# Mutating a nanobody against a gammaproteobacterial lipoprotein

The surface this nanobody covers is a stretch of β-strands flanked by loops, one of which presents a histidine and a tryptophan side by side. It belongs to a lipoprotein from Gammaproteobacteria.

Target sequence: MTLTNTLLRYAAMSILFIGLTACGDQEETQAATADIEVSISTNPHWGTLVFDLQAITDNTVISDVVINRGNCRLPAGTTSELSRNVSLQFGQTYTGYSNNCTVDSVKEIEVTSSAGTFVYTF

Starting nanobody: EVQLVESGGGVVQPGGSLRLSCAASGFTIKGIPMYWYRQAAGIERELIASIGPFDRTKYVDSVKGRFTISRDNSENTMYLQMNSLRAEDTGLYYCASPFFGIRSPGDPYDYWGQGTLVTVSS

Computed backbone of the complex, before any changes:
């Protein structure tokens, strides 16, 4: 039941897949739909980046935000809060800052949420 | 619950000094913009001093050189040192901070304290 089981698992998978590699590049499947709307704005006094992540579904969880592939840093408090998962209900907004970037400098924001990871371009 | 509580106001003679405090609870003040406003009777509230990212400071001309904004991150408290006080410095002094973190629809975008009264009189 040892090596034979291992071979049987291979053989079973191989036998069950007669003509299988036909499963080619079936793409699309993850009609994943973003659960967050992203907007950016300027702090009117300091000129630095403000970002808003608004939940458009119930029970939305945000676990990470990466701005310009990390070149726009988040305050330590924001990073800590995200690492503990931020829970939002429909219509709630999570507001954060990046003190070393401006709105004009933002090219992309990557948000990891309960619906997956999405990149928003600007 | 987020709160800002001002203290340190009082009656002082022209040329005197006062130190105002703004104790914050429910959030960490390190790295976020914070502001002092003042409101004299019959006048709209005016921004007089600000402390921003990396503890950069700005002042309106009427207080520059006389007032100093600072913060102690370990006490989660912002200060306004007011020297060479003049009669026109009389008013209600407020601290304010933009909200960050989770916000519901209809929530105010900024937090304000209730104010502390400064009276400069002979």
């Amino acid at each position: 039941m040892t090596l034979t089981n291992t071979l049987l698992r291979y053989a079973a998978m191989s036998i069950l897949f007669i003509g299988l590699t036909a499963c080619g590049d079936q793409e699309e499947t993850q009609a994943a739909t973003a659960d967050i709307e992203v907007s950016i704005s300027t702090n009117p006094h300091w000129g630095t980046l403000v970002f808003d992540l608004q939940a458009i579904t119930d029970n939305t969880v945000i676990s990470d935000v990466v701005i310009n592939r990390g070149n726009c840093r988040l305050p330590a408090g924001t990073t800590s809060e995200l690492s503990r998962n931020v829970s939002l209900q429909f219509g709630q907004t999570y507001t954060g800052y990046s003190n070393n970037c401006t709105v004009d400098s933002v090219k992309e924001i990557e948000v990891t949420s309960s619906a997956g990871t999405f990149v928003y371009t600007f | 619950e987020v709160q800002l509580v001002e203290s340190g106001g009082g009656v002082v003679q022209p040329g005197g000094s006062l130190r105002l405090s703004c104790a914050a609870s429910g959030f960490t003040i390190k790295g976020i913009p914070m502001y002092w406003y003042r409101q004299a009777a019959g006048i709209e509230r005016e921004l007089i001093a600000s402390i921003g990212p990396f503890d950069r400071t700005k002042y309106v001309d009427s207080v520059k050189g006389r007032f100093t904004i600072s913060r102690d991150n370990s006490e989660n408290t912002m200060y306004l040192q007011m020297n060479s006080l003049r009669a026109e410095d009389t008013g209600l002094y407020y601290c304010a901070s933009p909200f960050f973190g989770i916000r519901s629809p209809g929530d105010p975008y900024d937090y304000w304290g209730q104010g502390t009264l400064v009276t400069v009189s002979s």

All structures and outcomes here are computed rather than measured, so real binding may differ. Residues are numbered sequentially along each chain, not by an antibody scheme.

At the start, CDR3 pairs its backbone with target T93 and T95, while CDR1 and CDR2 gather around target H45, W46 and N99. Each mutant is made from, and compared with, the best design so far, called the incumbent.

## S104→P

S104 in the binder's CDR3 hydrogen-bonds to target Q92. Proline here is predicted to diminish binding, so serine stays. P104 finds no lasting partner, and its neighbor P105 loses contact with target G91. Proline has no hydroxyl and restricts the backbone, so it probably costs both the bond and the local loop shape.

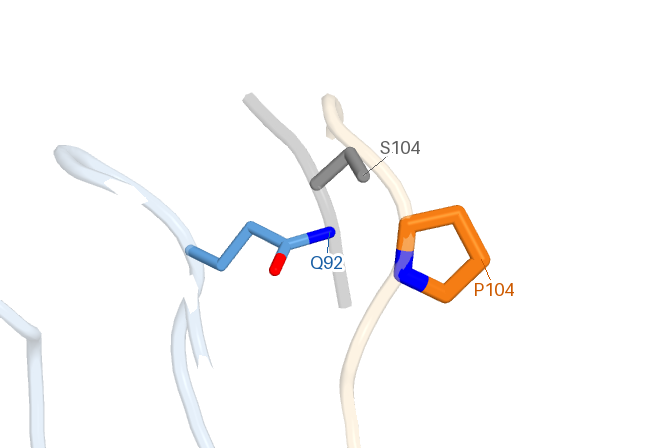
S104→P beside target Q92, with the old side chain in gray, the new one in orange and the target in blue. Here and below, any dashes link polar atoms that lie close in one sampled model; only those that persist from model to model count as bonds in the text.

## F100→I

Binder F100, also in CDR3, rests against target Y97. The isoleucine mutant scores about level with the incumbent and is not adopted. I100 still meets Y97, and binder F99 gains a backbone hydrogen bond to that residue. A nonpolar side chain appears sufficient here, with or without a ring.

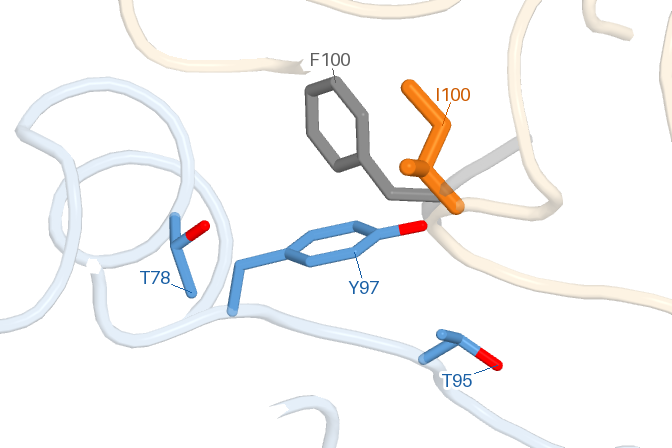
F100→I with target T78, T95 and Y97.

## F54→G

In CDR2, binder F54 lies against target N99. Removing its side chain is predicted to be harmless, though it brings no gain and phenylalanine is retained. G54 makes no persistent contact, which suggests that the ring contributes little.

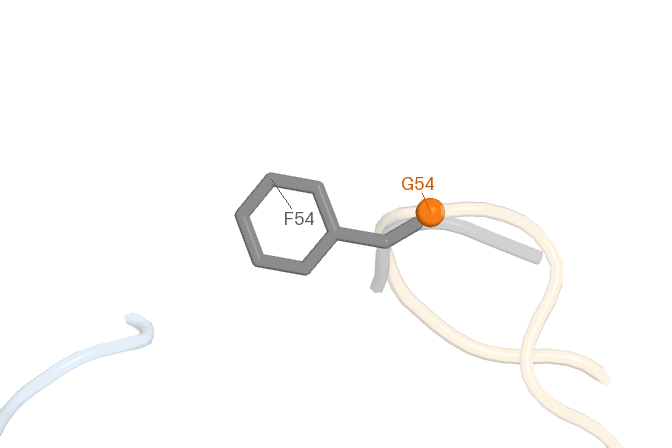
F54→G, with the old binder overlaid on the new pose.

## F54→L

Leucine now replaces the same ring next to target N99. This mutant is predicted to bind more weakly and is dropped. L54 also loses N99, but glycine does so without penalty, so the contacts do not explain the difference.

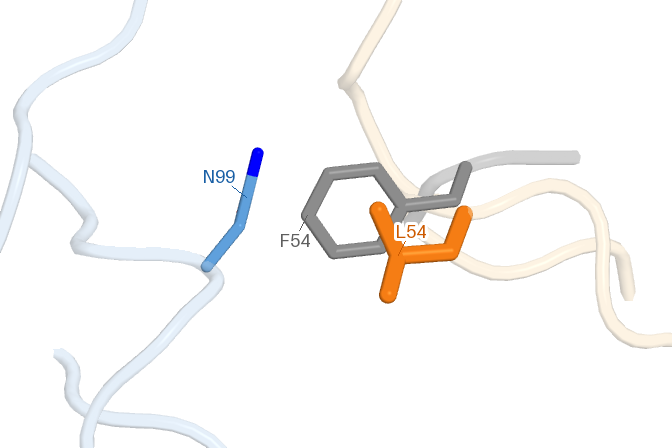
F54→L with target N99.

## I29→V/Y109→T

Binder I29 in CDR1 has no regular contact with the target, and Y109 in CDR3 only grazes target V50, D52 and T95. Together, the mutations are predicted to boost binding, and this mutant becomes the incumbent.

V29 remains out of contact, and T109 just brushes target T2. The gains lie elsewhere: binder Y35 now meets target L3, while binder D110 sits against T2 and hydrogen-bonds to the L3 backbone. Losing the bulky tyrosine may let the target's N-terminus settle against the nanobody, although neither mutation is tested alone.

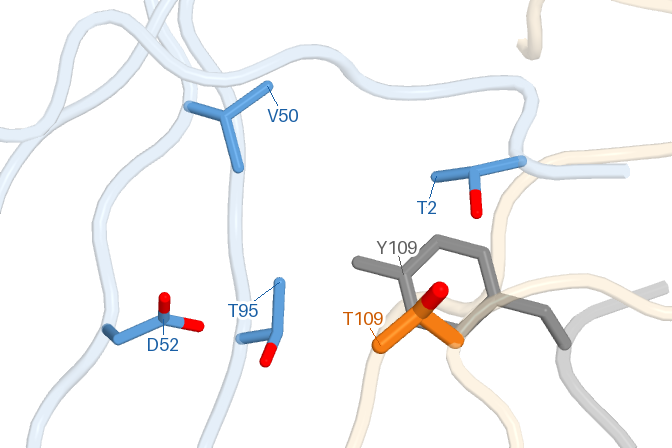
Y109→T with target T2, V50, D52 and T95.

## G52→S/P53→Q

In the binder's CDR2, G52 lightly touches target W46, and P53 nestles against W46 and N99. The pair is computed to be strongly unfavorable and is discarded. No reliable pose emerges, so there are no new contacts to interpret. The turn may need glycine's small size, proline's rigidity or both.

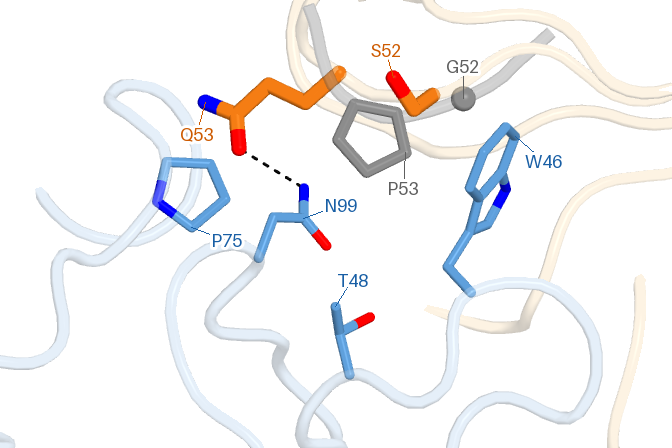
G52→S/P53→Q with target W46, T48, P75 and N99.

## I32→F/T109→P

Binder I32 in CDR1 leans on target Y97, while T109 has only marginal contact with target T2. This mutant scores far below the incumbent and is set aside.

Neither new residue holds a contact, and the nanobody shifts on the target. Binder Y35 loses both L3 and a hydrogen bond to target N43, and binder D110 leaves T2. The ring may crowd CDR1, or proline may distort CDR3, but the two effects cannot be separated.

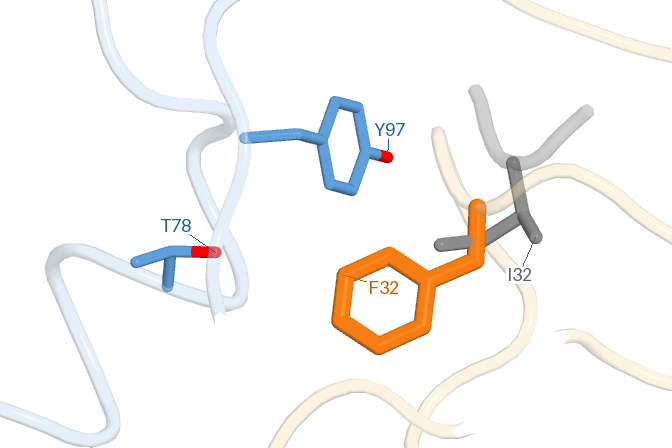
I32→F with target T78 and Y97.

## I32→A

This time binder I32, packed against target Y97, is shortened to alanine. The mutation is predicted to be helpful and joins V29 and T109 in the incumbent.

A32 hydrogen-bonds to Y97 through its backbone. Binder P33 trades target W46 for Y97, and binder F100 gives up a contact with target V50. A likely reading is that the smaller side chain lets the CDR1 main chain approach Y97, which outweighs the lost packing.

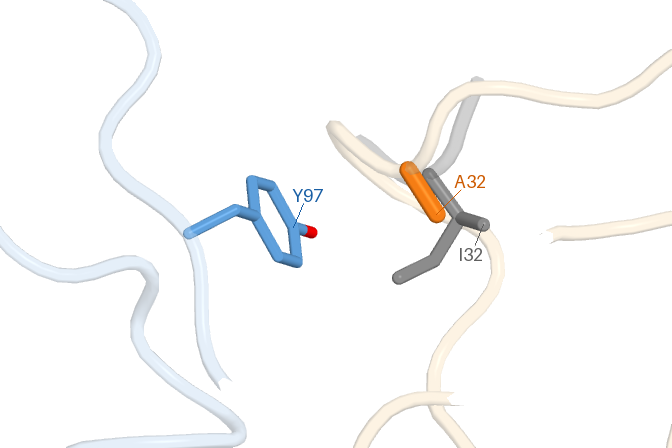
I32→A with target Y97.

## G31→D

Binder G31 in CDR1 makes a backbone hydrogen bond to target N99. Aspartate leaves predicted binding essentially unchanged, so glycine stays. D31 makes the same bond, as is reasonable for an interaction that needs no particular side chain.

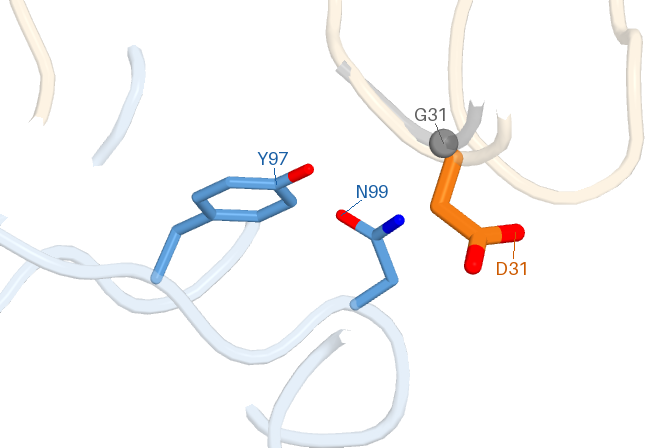
G31→D with target Y97 and N99.

## R103→Y

R103 in the binder's CDR3 forms a salt bridge with target D52 and pairs backbone to backbone with T93. Tyrosine is predicted to diminish binding sharply and is not kept. Y103 preserves the backbone bond, but a neutral ring cannot replace arginine's positive charge opposite the carboxylate. The missing salt bridge is the probable cause.

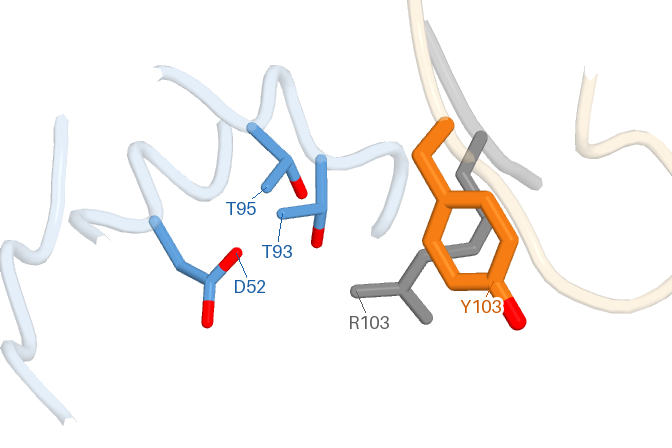
R103→Y with target D52, T93 and T95.

## K30→I

Binder K30 in CDR1 only skims target Y97. With isoleucine, the design scores below the incumbent, so lysine remains. I30 skims Y97 too, but binder P33 loses that residue and binder I102 loses target Q92. The cost seems indirect, perhaps arising from a small change in how the loops sit.

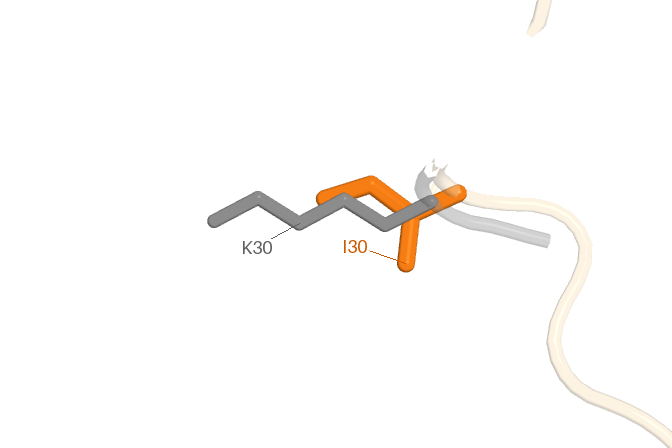
Close-up of K30→I.

## Y35→R

Binder Y35 in CDR1 touches target L3 and H45 and hydrogen-bonds to N43. Arginine is predicted to be very harmful and is rejected. R35 retains only the H45 contact. Tyrosine probably suits this spot because its rigid ring offers a packing surface while holding a hydroxyl toward N43, a combination that a flexible, charged chain reproduces poorly.

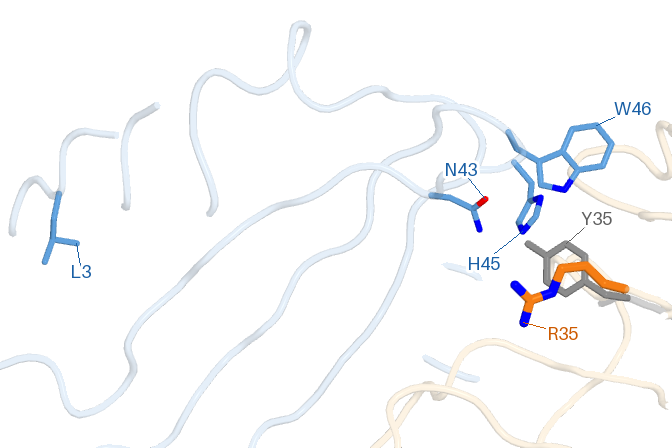
Y35→R with target L3, N43, H45 and W46.

## A32→V/P98→W

Binder A32 bonds through its backbone to target Y97, and P98 in CDR3 sits against target L3. The double mutant is predicted to bind much more weakly, leaving the incumbent in place.

V32 contacts Y97 without the hydrogen bond, and binder P33 loses Y97. W98 meets target P44 instead of L3, while binder Y35 gains a hydrogen bond to target W46. Valine seems to recreate the earlier isoleucine arrangement, but either mutation could account for much of the loss.

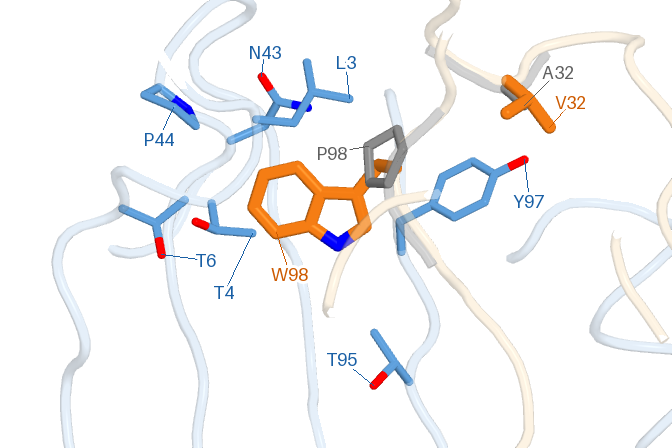
A32→V/P98→W with target residues including L3, N43, P44 and Y97.

## P98→L

Here binder P98, the partner of target L3, is mutated alone. Leucine is computed to be unfavorable, and proline stays. L98 loses L3 and scarcely reaches target N43, while binder P33 regains target W46. Both larger replacements at position 98 give up L3, suggesting that the compact proline fits best of the three.

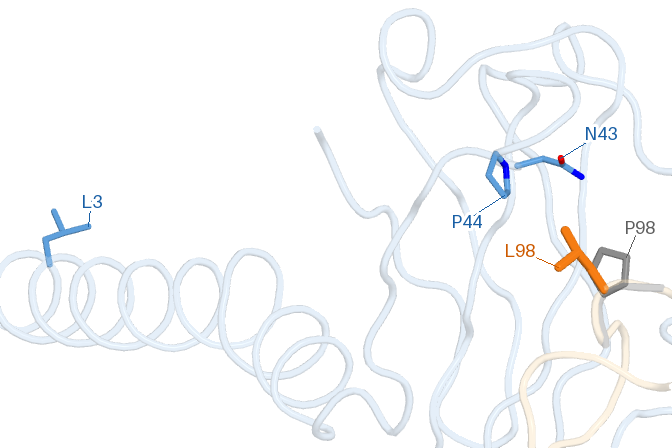
P98→L with target L3, N43 and P44.

## S50→D

Binder S50 in CDR2 lies against target H45 and hydrogen-bonds to it. The aspartate mutant scores far below the incumbent and goes no further. D50 contacts target W46 and loses H45. An acid might look like a good partner for histidine, but histidine is often neutral, and this site probably accommodates a small hydroxyl more easily than a charge.

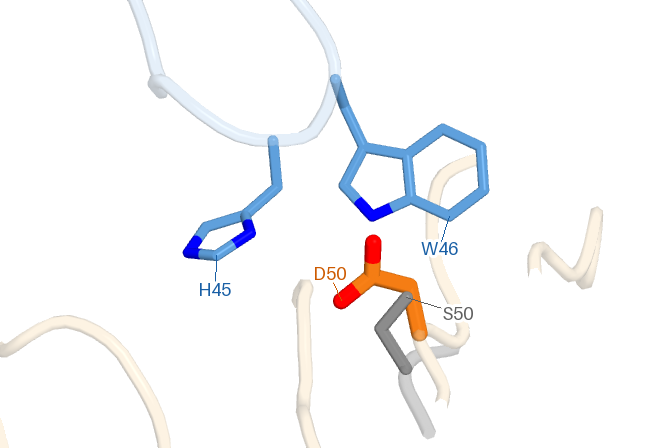
S50→D with target H45 and W46.

## K58→M

K58 in the binder's CDR2 runs along target H45 and W46 and hydrogen-bonds to the H45 backbone. Methionine is predicted to be harmful, so lysine is retained. M58 keeps W46 but loses H45, and binder F100 regains target V50. Methionine can mimic lysine's nonpolar stem but lacks its hydrogen-bonding amine, which likely explains the result.

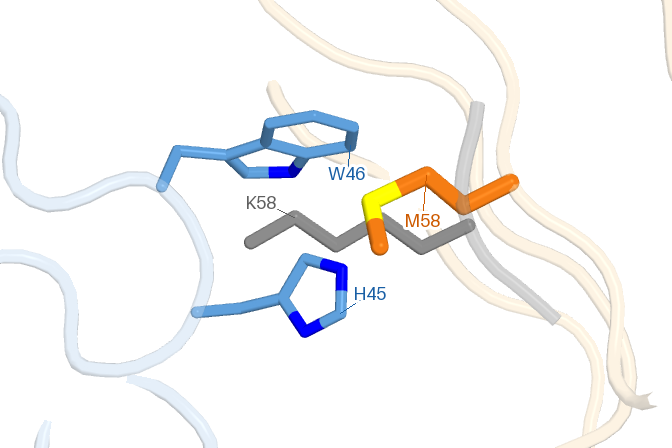
K58→M with target H45 and W46.

## T57→F

Binder T57 in CDR2 makes only glancing contact with target W46. Phenylalanine is predicted to diminish binding and is not adopted. The ring engages W46 no better, and binder I102, over in CDR3, loses target Q92. The local contacts offer no clear explanation.

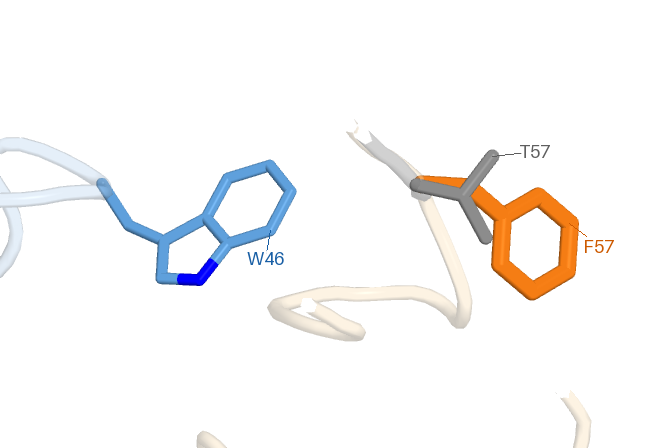
T57→F with target W46.

## The resulting design

The best design carries I29→V/I32→A/Y109→T. It is predicted to bind much more tightly than the starting nanobody, and its interface is modelled with confidence.

Final nanobody: EVQLVESGGGVVQPGGSLRLSCAASGFTVKGAPMYWYRQAAGIERELIASIGPFDRTKYVDSVKGRFTISRDNSENTMYLQMNSLRAEDTGLYYCASPFFGIRSPGDPTDYWGQGTLVTVSS

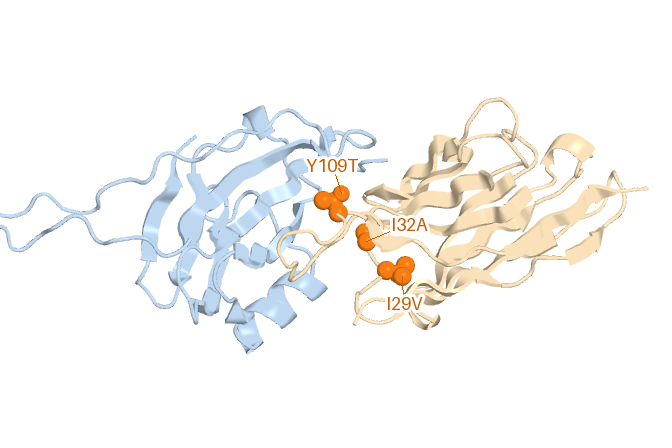
The whole final complex, with the target in pale blue, the binder in pale orange and the side chains that differ from the start as orange spheres.

## What this target wants from a binder

Along the strands, the predictions favor a CDR3 that pairs the backbones of G101 and R103 with target T95 and T93, and places a positive side chain at 103 opposite target D52. Nonpolar residues support this pairing: phenylalanine or isoleucine at binder position 100 against target Y97, and binder I102 against V86 and L88. Serine at 104 supplies a hydrogen bond to target Q92.

Around target H45 and W46, they favor tyrosine at binder position 35, a small hydroxyl at 50 and lysine at 58, with the G52–P53 turn intact. Near target Y97, alanine at binder position 32 appears to let the backbone make the bond. Target L3 is held by binder Y35, P98 and D110, with the Y35 and D110 contacts appearing when V29 and T109 arrive together.

The predictions argue against removing the charge at binder position 103, adding one at 35 or 50, putting proline at 104, or adding bulk at 98 and probably 32. They also disfavor the hydrophobic replacements tried at 30 and 57, which gain no packing. Aspartate at 31 and glycine at 54 are tolerated without benefit, whereas leucine at 54 is one to avoid.